The target is a transporter associated domain-containing protein from Eubacteriales, possibly just one domain of the full protein. The site lies mostly on its beta strands, with a few loop residues alongside, and the binder is a 116-residue nanobody.

Target sequence: EEDSIIKCEDNSYIVDGKVLIEDISEFLYIDIEDEHIDTIGGWAYAQLDSYPKVNDKFTYKNYEFTILKCNRKRINKLLIKNLSDK

Starting nanobody: EVKLVESGGGLVQPGGSLRLSCAASGSIVSILEMGWYRQTPGKQRDLVADIFIIGFTYYGDSVKGRFTISRDNTKNTVYLQMNSLKPEDTAVYYCYGEDENDREYWGQGTQVTVSS

Co-folded model of the target and the binder:
């Protein structure tokens, strides 16, 4: 079992798409909630206007989310970067 | 069927350099993540370096600043430039890849020996 959240340089994190919304919300100190979606990958999928592609980006609160890996059905890995700090 | 074929391992003196290559062949889907792990006898495989199809890289602490991973997406090939090699870098180095369907692939491994 590998780490589900890996801290990288420049206030960024590699996050497995299976990480629960509750867990990543606590980790990042932000509120991510959804009535029907449990995982951060699924939630990120719902934030995009179209089917996800690698390198798609969006911003939520003070974080930028970039898709590192995805397939036709789900987002497998995200790069999450804290935009508030240098 | 996807095959990962490593090359470039060998024997080198401390302070020397080696360049590993790993080519992925046979894939009809994108290989979204490629990288290198290493293993010494009796221990688990440790991450050395990882690179995603968009170019983002990540390194294990023990090799940061000394090793550089790069990839050629047109050839589905990943490279590991290993500089300033130390005896503790001696290990079998395994190429790793993961495609867009969550399938994992491992190479056969290539021995790197750093010894005087």

Every structure and outcome here is a computer model's prediction, and none comes from an experiment. Numbering runs sequentially along each chain, with no antibody scheme, and all mutations are in the nanobody.

At the start, CDR2 lies against target residues including Ile6, Cys8, Ile14, Val54, Leu68 and Leu79, while CDR1 and CDR3 reach the target's Lys69 and Arg74. Each design is built on the running best and compared with it.

The first design is F52W, at a CDR2 phenylalanine that rests against the target's Ile14, Leu68 and Lys69. Computed binding goes down sharply, and the model cannot settle on a complex. Tryptophan's double ring is probably too bulky for the space between those side chains.

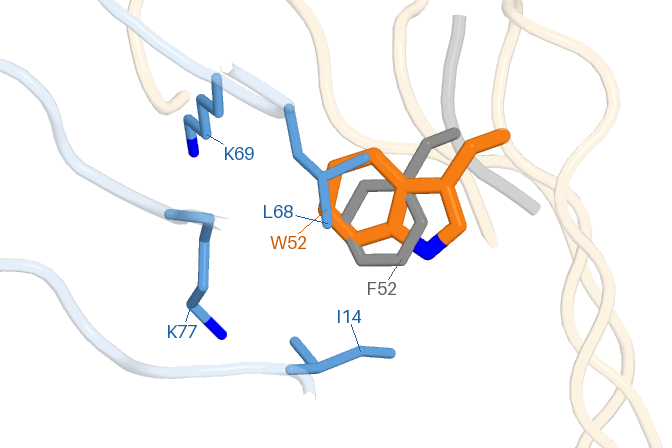
F52W beside the target's Ile14, Leu68 and Lys69, with the old side chain in gray, the new one in orange and target residues in blue. Here and below, any dashes link polar atoms that lie close in one sampled model; the discussion ignores those that don't recur across predictions.

F56W makes the same swap further along CDR2, where Phe56 covers the target's Cys8, Ile14 and Leu79. This design is predicted to bind worse. It has no reliable placement to inspect, but a larger ring may be hard to seat on that patch.

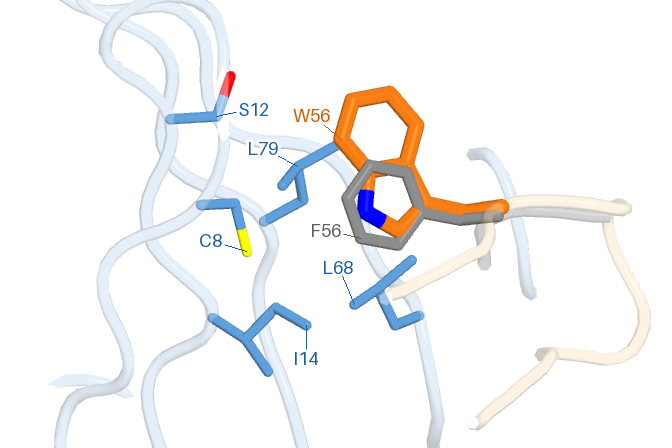
F56W with the target's Cys8, Ile14 and Leu79.

Ile54 of CDR2 touches the target's Val54, Asn55 and Leu68, and I54L replaces it with its isomer. By the model, the result is much less likely to bind, and its orientation is uncertain. Leucine is similarly greasy but branches further from the backbone, so shape seems to matter here.

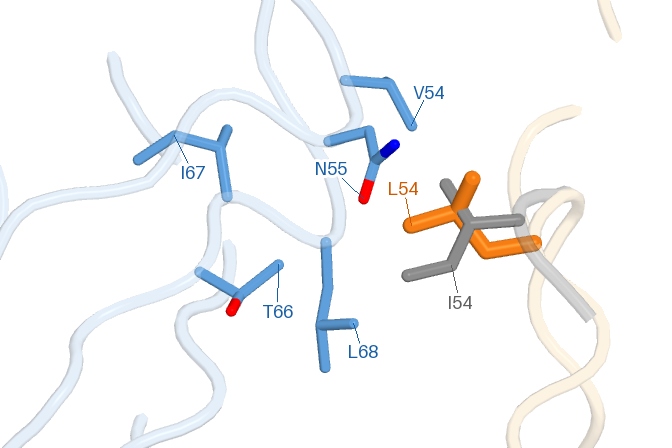
I54L near the target's Val54, Asn55 and Leu68.

Over in CDR3, N101D puts a negative charge on a residue with no lasting target contact. Computed binding goes up. Asp101 hydrogen-bonds to the target's Asn71, and its neighbors join in: Glu100 leans on Asn71, while Asp102 gains a salt bridge to the target's Lys69 and contact with Asn76. A carboxylate is a good hydrogen-bond acceptor and may help settle the loop against this basic region. This design becomes the running best.

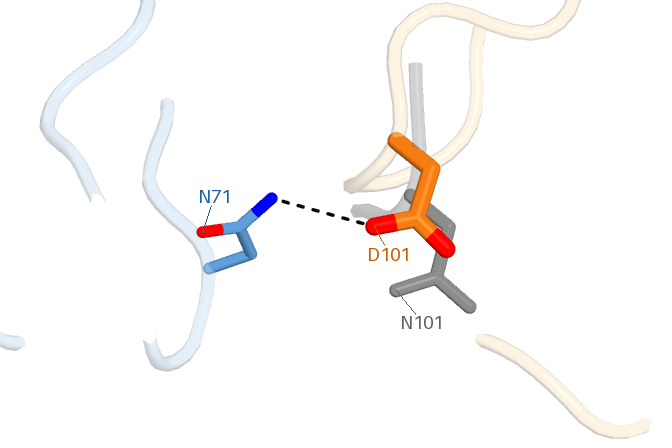
N101D next to the target's Asn71.

The next design combines F56W, E98D, D101E and D102G. Phe56 sits on the target's Cys8, Ile14 and Leu79, Glu98 pairs with Lys69, Asp101 bonds to Asn71, and Asp102 engages Lys69, Arg74 and Asn76. The set is predicted to be very harmful, leaving no dependable pose. F56W already lowers predicted binding alone, and resizing two acids while removing another could add to the damage.

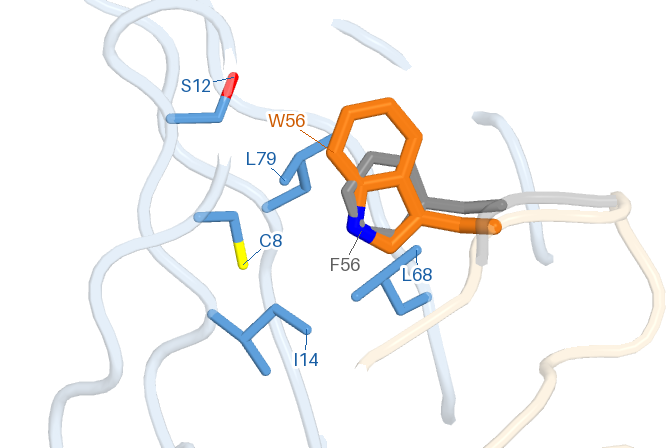
F56W, one mutation of this set, among the target's Cys8, Ile14, Leu68 and Leu79.

Y58N trades a CDR2 tyrosine, lying across the target's Ile6, Cys8 and Ile14, for a small amide. The nanobody is predicted to bind far worse, with no clear docking position. Asparagine presumably cannot cover those nonpolar side chains as a ring does.

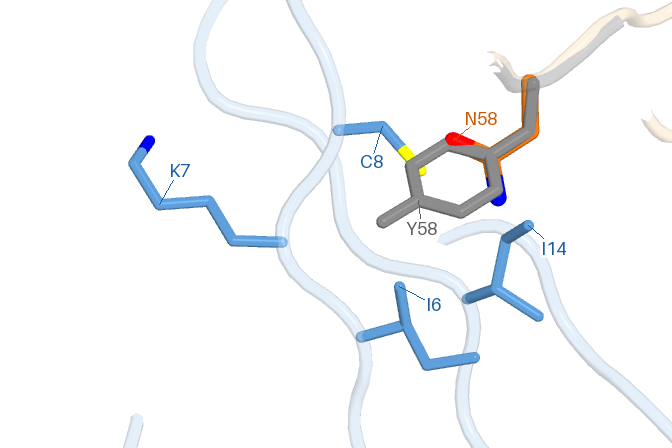
Y58N by the target's Ile6, Cys8 and Ile14.

E33P and E100D come together. Glu33 in CDR1 forms salt bridges with the target's Lys69 and Lys77, while Glu100 touches Asn71 and makes backbone hydrogen bonds to Asn71 and Asn76. Computed binding falls steeply, and no convincing complex emerges. Proline removes the charge and constrains the backbone, making it the likelier culprit, though neither mutation is tested alone.

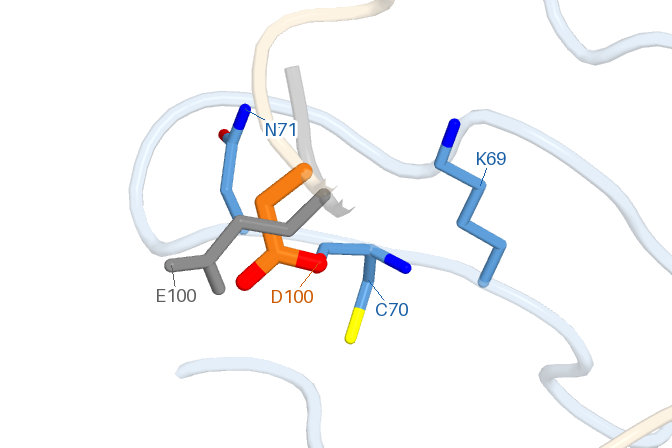
E100D near the target's Lys69, Cys70 and Asn71.

L32E, F52W, E98N and D102Y all alter residues touching the target's Lys69. Phe52 also meets Ile14, Leu68 and Lys77, and Asp102 reaches Arg74 and Asn76. This combination is far less likely to bind, by the model, which cannot place it with confidence. F52W could account for that by itself, so little can be concluded about the others.

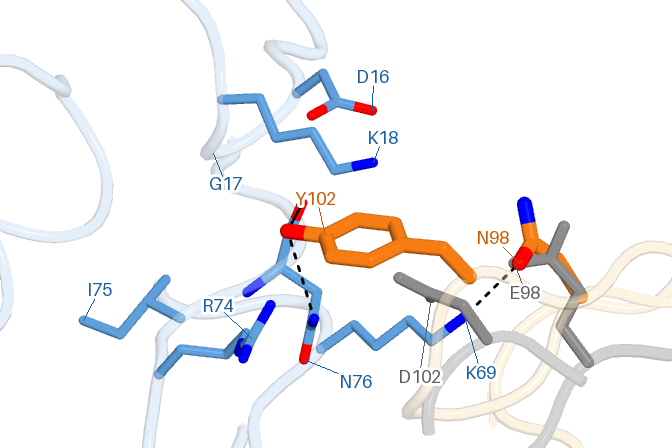
D102Y and E98N around the target's Lys69, Arg74 and Asn76.

Another design carries I28T, I53T, F56H and T57S. Ile28 and Thr57 have no persistent contacts, Ile53 grazes the target's Val54, and Phe56 lies on Cys8, Ile14 and Leu79. Together they are predicted to be helpful. His56 keeps the phenylalanine's partners, Thr53 still only brushes the target, and Thr28 and Ser57 stay clear. The target's Val54 now contacts the nanobody's Leu32 instead of Ile54, and Tyr58 lets go of Cys8. A compact ring evidently fits at 56, but the contacts don't show which mutation brings the gain. All four carry forward in the new running best.

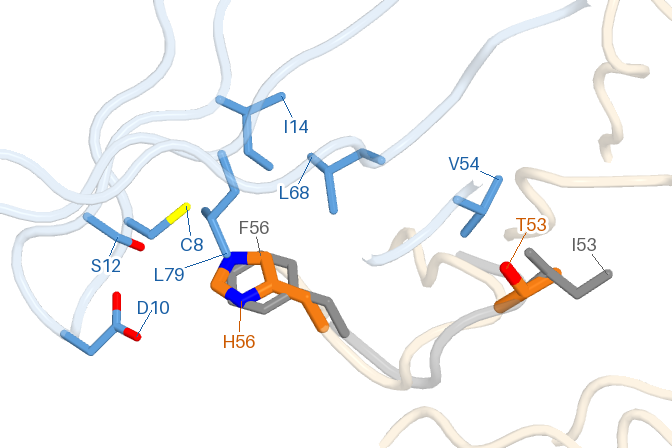
F56H and I53T with the target's Cys8, Ile14, Val54 and Leu79.

F52P, Y58F, E100Q and D101A change both CDR2 and CDR3. Phe52 contacts the target's Ile14, Leu68, Lys69 and Lys77, Tyr58 contacts Ile6 and Ile14, Glu100 meets Asn71 and Asn76, and Asp101 bonds to Asn71. Predicted binding is much worse, with no trustworthy pose. Losing the ring at 52 and the acceptor at 101 would be explanation enough, so the milder Y58F and E100Q can't be judged.

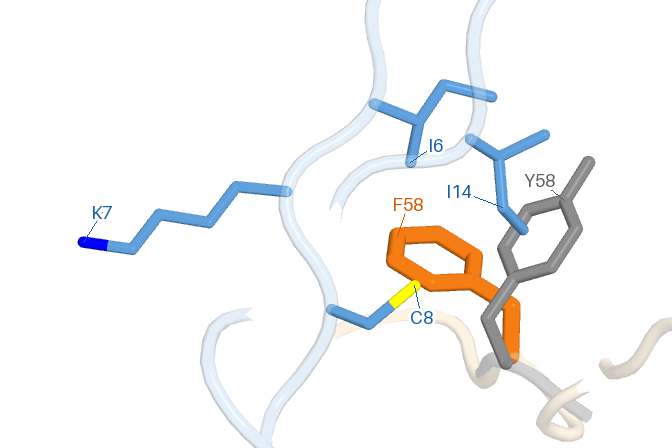
Y58F, overlaid on the earlier design's pose, with the target's Ile6, Cys8 and Ile14.

D99T replaces a CDR3 aspartate that only skims the target's Lys69. Computed binding drops a long way. Thr99 makes no stable contact, Glu33 loses its salt bridge to the target's Lys77, and Glu100 loses its packing on Asn71 and its backbone bond to Asn76. These indirect losses suggest that Asp99 supports the loop's shape or the local negative charge.

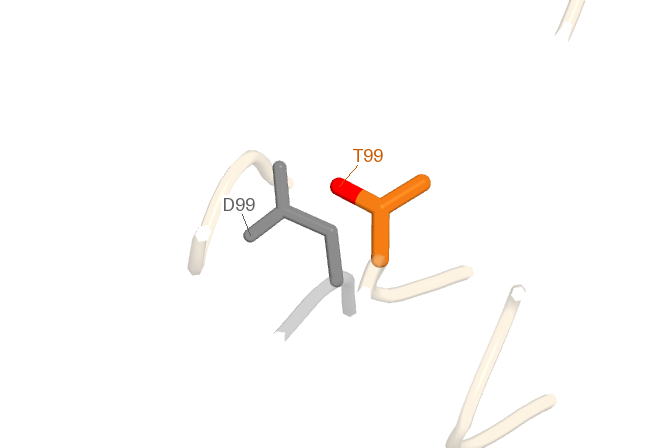
D99T, with no target residue near enough to draw.

E33R reverses the charge facing the target's Lys69 and Lys77, and in the same design D102E lengthens the acid that meets Lys69, Arg74 and Asn76. The pair is predicted to be strongly harmful, and the binding mode becomes unclear. Repulsion between arginine and the lysines is the obvious suspect, although D102E may contribute.

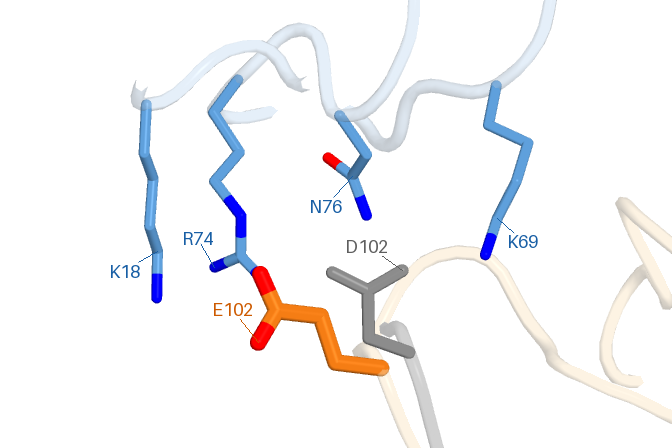
D102E, overlaid on the earlier design's pose, near the target's Lys69, Arg74 and Asn76.

E98S and E104D are both in CDR3, where Glu98 has a salt bridge to the target's Lys69 and Glu104 has no regular partner. By the model, this design is more likely to bind. Ser98 hydrogen-bonds to Lys69, and Asp104 stays off the target. With Glu33 and Asp102 already pairing with that lysine, a small neutral group may relieve crowding among the acids, though the credit can't be separated from E104D. The running best takes on both mutations.

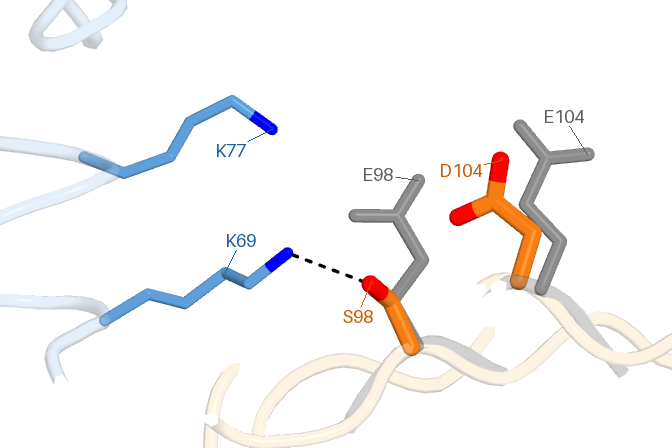
E98S and E104D, with the target's Lys69 and Lys77.

R103E flips the charge of a CDR3 residue that makes no sustained contact. Computed binding stays about the same. Glu103 doesn't engage the target either, so extra negative charge appears to do little without a partner. The running best keeps Arg103.

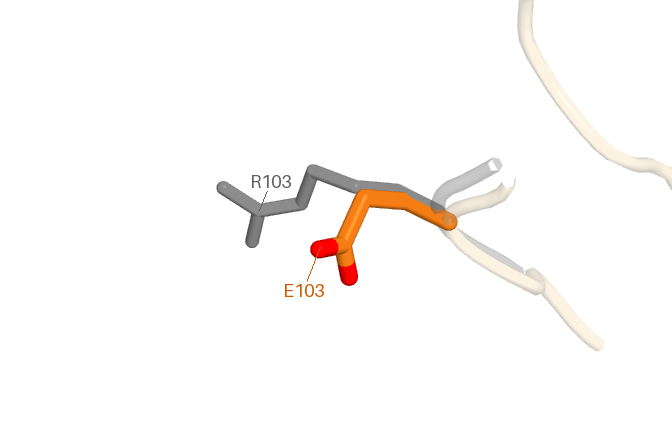
R103E, with no target residue within drawing range.

In CDR1, L32I alters the leucine touching the target's Val54 and Lys69, and E33R replaces the acid paired with Lys69 and Lys77. The design is predicted to bind much worse and finds no settled position. Both designs containing Arg33 fare this way, which fits charge repulsion but leaves the effect of L32I unknown.

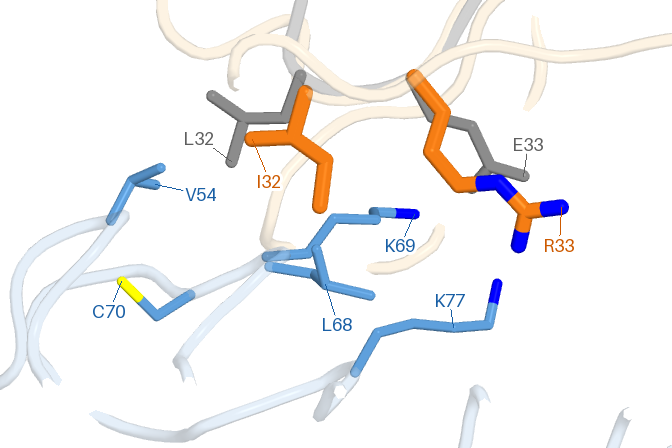
E33R and L32I, overlaid on the earlier design's pose, near the target's Val54, Lys69 and Lys77.

S98N and D102E enlarge two CDR3 side chains: Ser98 hydrogen-bonds to the target's Lys69, and Asp102 pairs with Lys69 and touches Asn76. Computed binding goes down. Asn98 keeps its hydrogen bond, but Glu102 gives up the salt bridge and bonds to Asn76. Glu100's backbone bond moves from the target's Asn76 to Asn71, and Asp101 loses its bond to Asn71. The longer side chains seem to nudge the loop out of alignment.

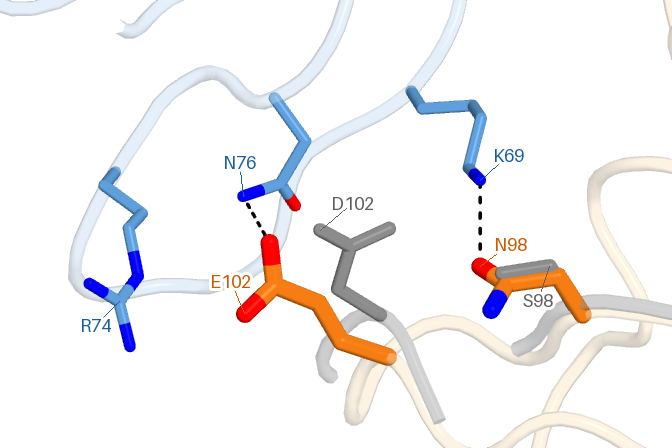
D102E and S98N beside the target's Lys69, Arg74 and Asn76.

E33T puts a short, neutral residue in place of the glutamate bridging the target's Lys69 and Lys77. This mutation is predicted to be very harmful. Thr33 hardly reaches Lys69, Phe52 loses contact with that lysine, and Tyr58 comes off the target's Ile14. In CDR3, Glu100's backbone bond switches from Asn76 to Asn71 and Asp102 gains a bond to Asn76, evidently without compensating. Since only position 33 changes, this is the clearest sign that its acid anchors the interface.

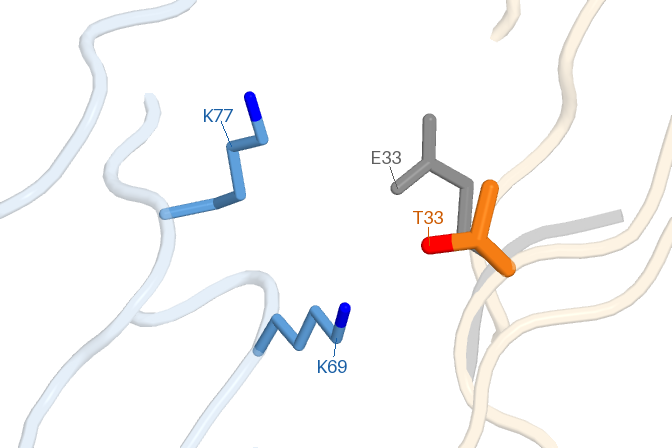
E33T with the target's Lys69 and Lys77.

L32V, F52Y, D101I and D102E span all three CDRs. Leu32 touches the target's Val54 and Lys69, Phe52 rests on Ile14, Leu68 and Lys69, Asp101 bonds to Asn71, and Asp102 meets Lys69 and Asn76. The model rates this design far less likely to bind. Val32 keeps only Lys69, Tyr52 only Leu68, and Glu102 only Asn76, while Ile101 has no steady partner. Glu33 also loses its bridge to Lys77 and its packing on Lys69, and Tyr58 leaves Ile14. The modelled interface loosens throughout, so no single mutation can be blamed.

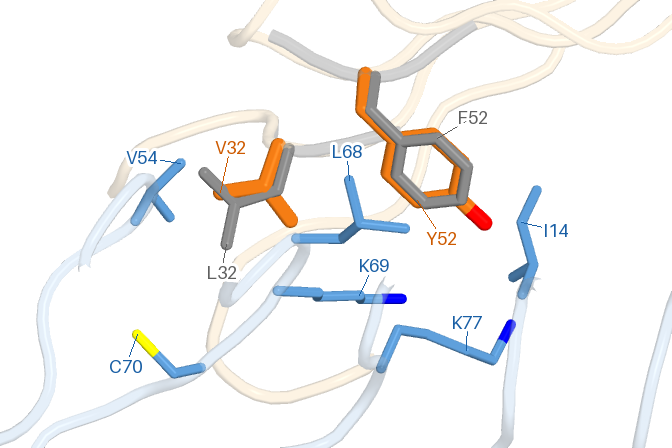
F52Y and L32V among the target's Ile14, Val54, Leu68 and Lys69.

The best design overall is the one made by E98S and E104D, which also carries N101D, I28T, I53T, F56H and T57S. It is predicted to bind far better than the starting nanobody, though the model is only moderately confident in the interface.

Final nanobody: EVKLVESGGGLVQPGGSLRLSCAASGSTVSILEMGWYRQTPGKQRDLVADIFTIGHSYYGDSVKGRFTISRDNTKNTVYLQMNSLKPEDTAVYYCYGSDEDDRDYWGQGTQVTVSS

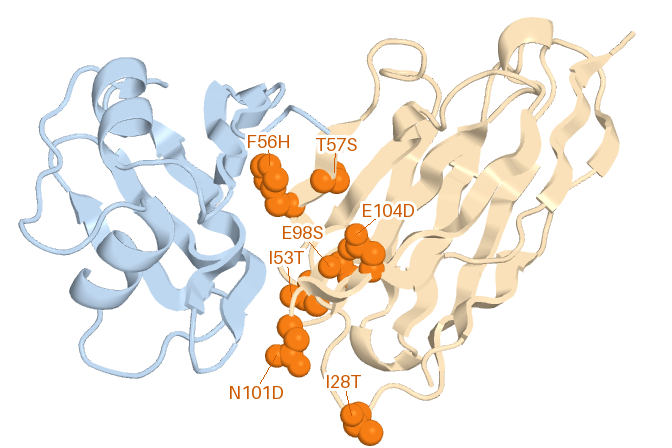
The final complex, with the target in pale blue, the nanobody in pale orange and side chains that differ from the start as orange spheres.

On the target's nonpolar patch around Ile6, Cys8, Ile14, Leu68 and Leu79, the predictions favor closely fitted CDR2 side chains: phenylalanine at 52, isoleucine at 54, a compact ring such as histidine at 56 and tyrosine at 58. Leu32 completes the packing against the target's Val54 and Lys69. Tryptophan at 52 or 56, leucine at 54 and asparagine at 58 all lower computed binding.

On the polar side, they favor well-placed acids: Glu33 facing the target's Lys69 and Lys77, Asp101 facing Asn71, and Asp102 facing Lys69 and Asn76, with Asp99 in support and a small serine at 98. They argue against removing the acid at 33 or 99 and, less firmly, against lengthening the one at 102. Negative charge added away from a partner, as at 103, brings no predicted gain.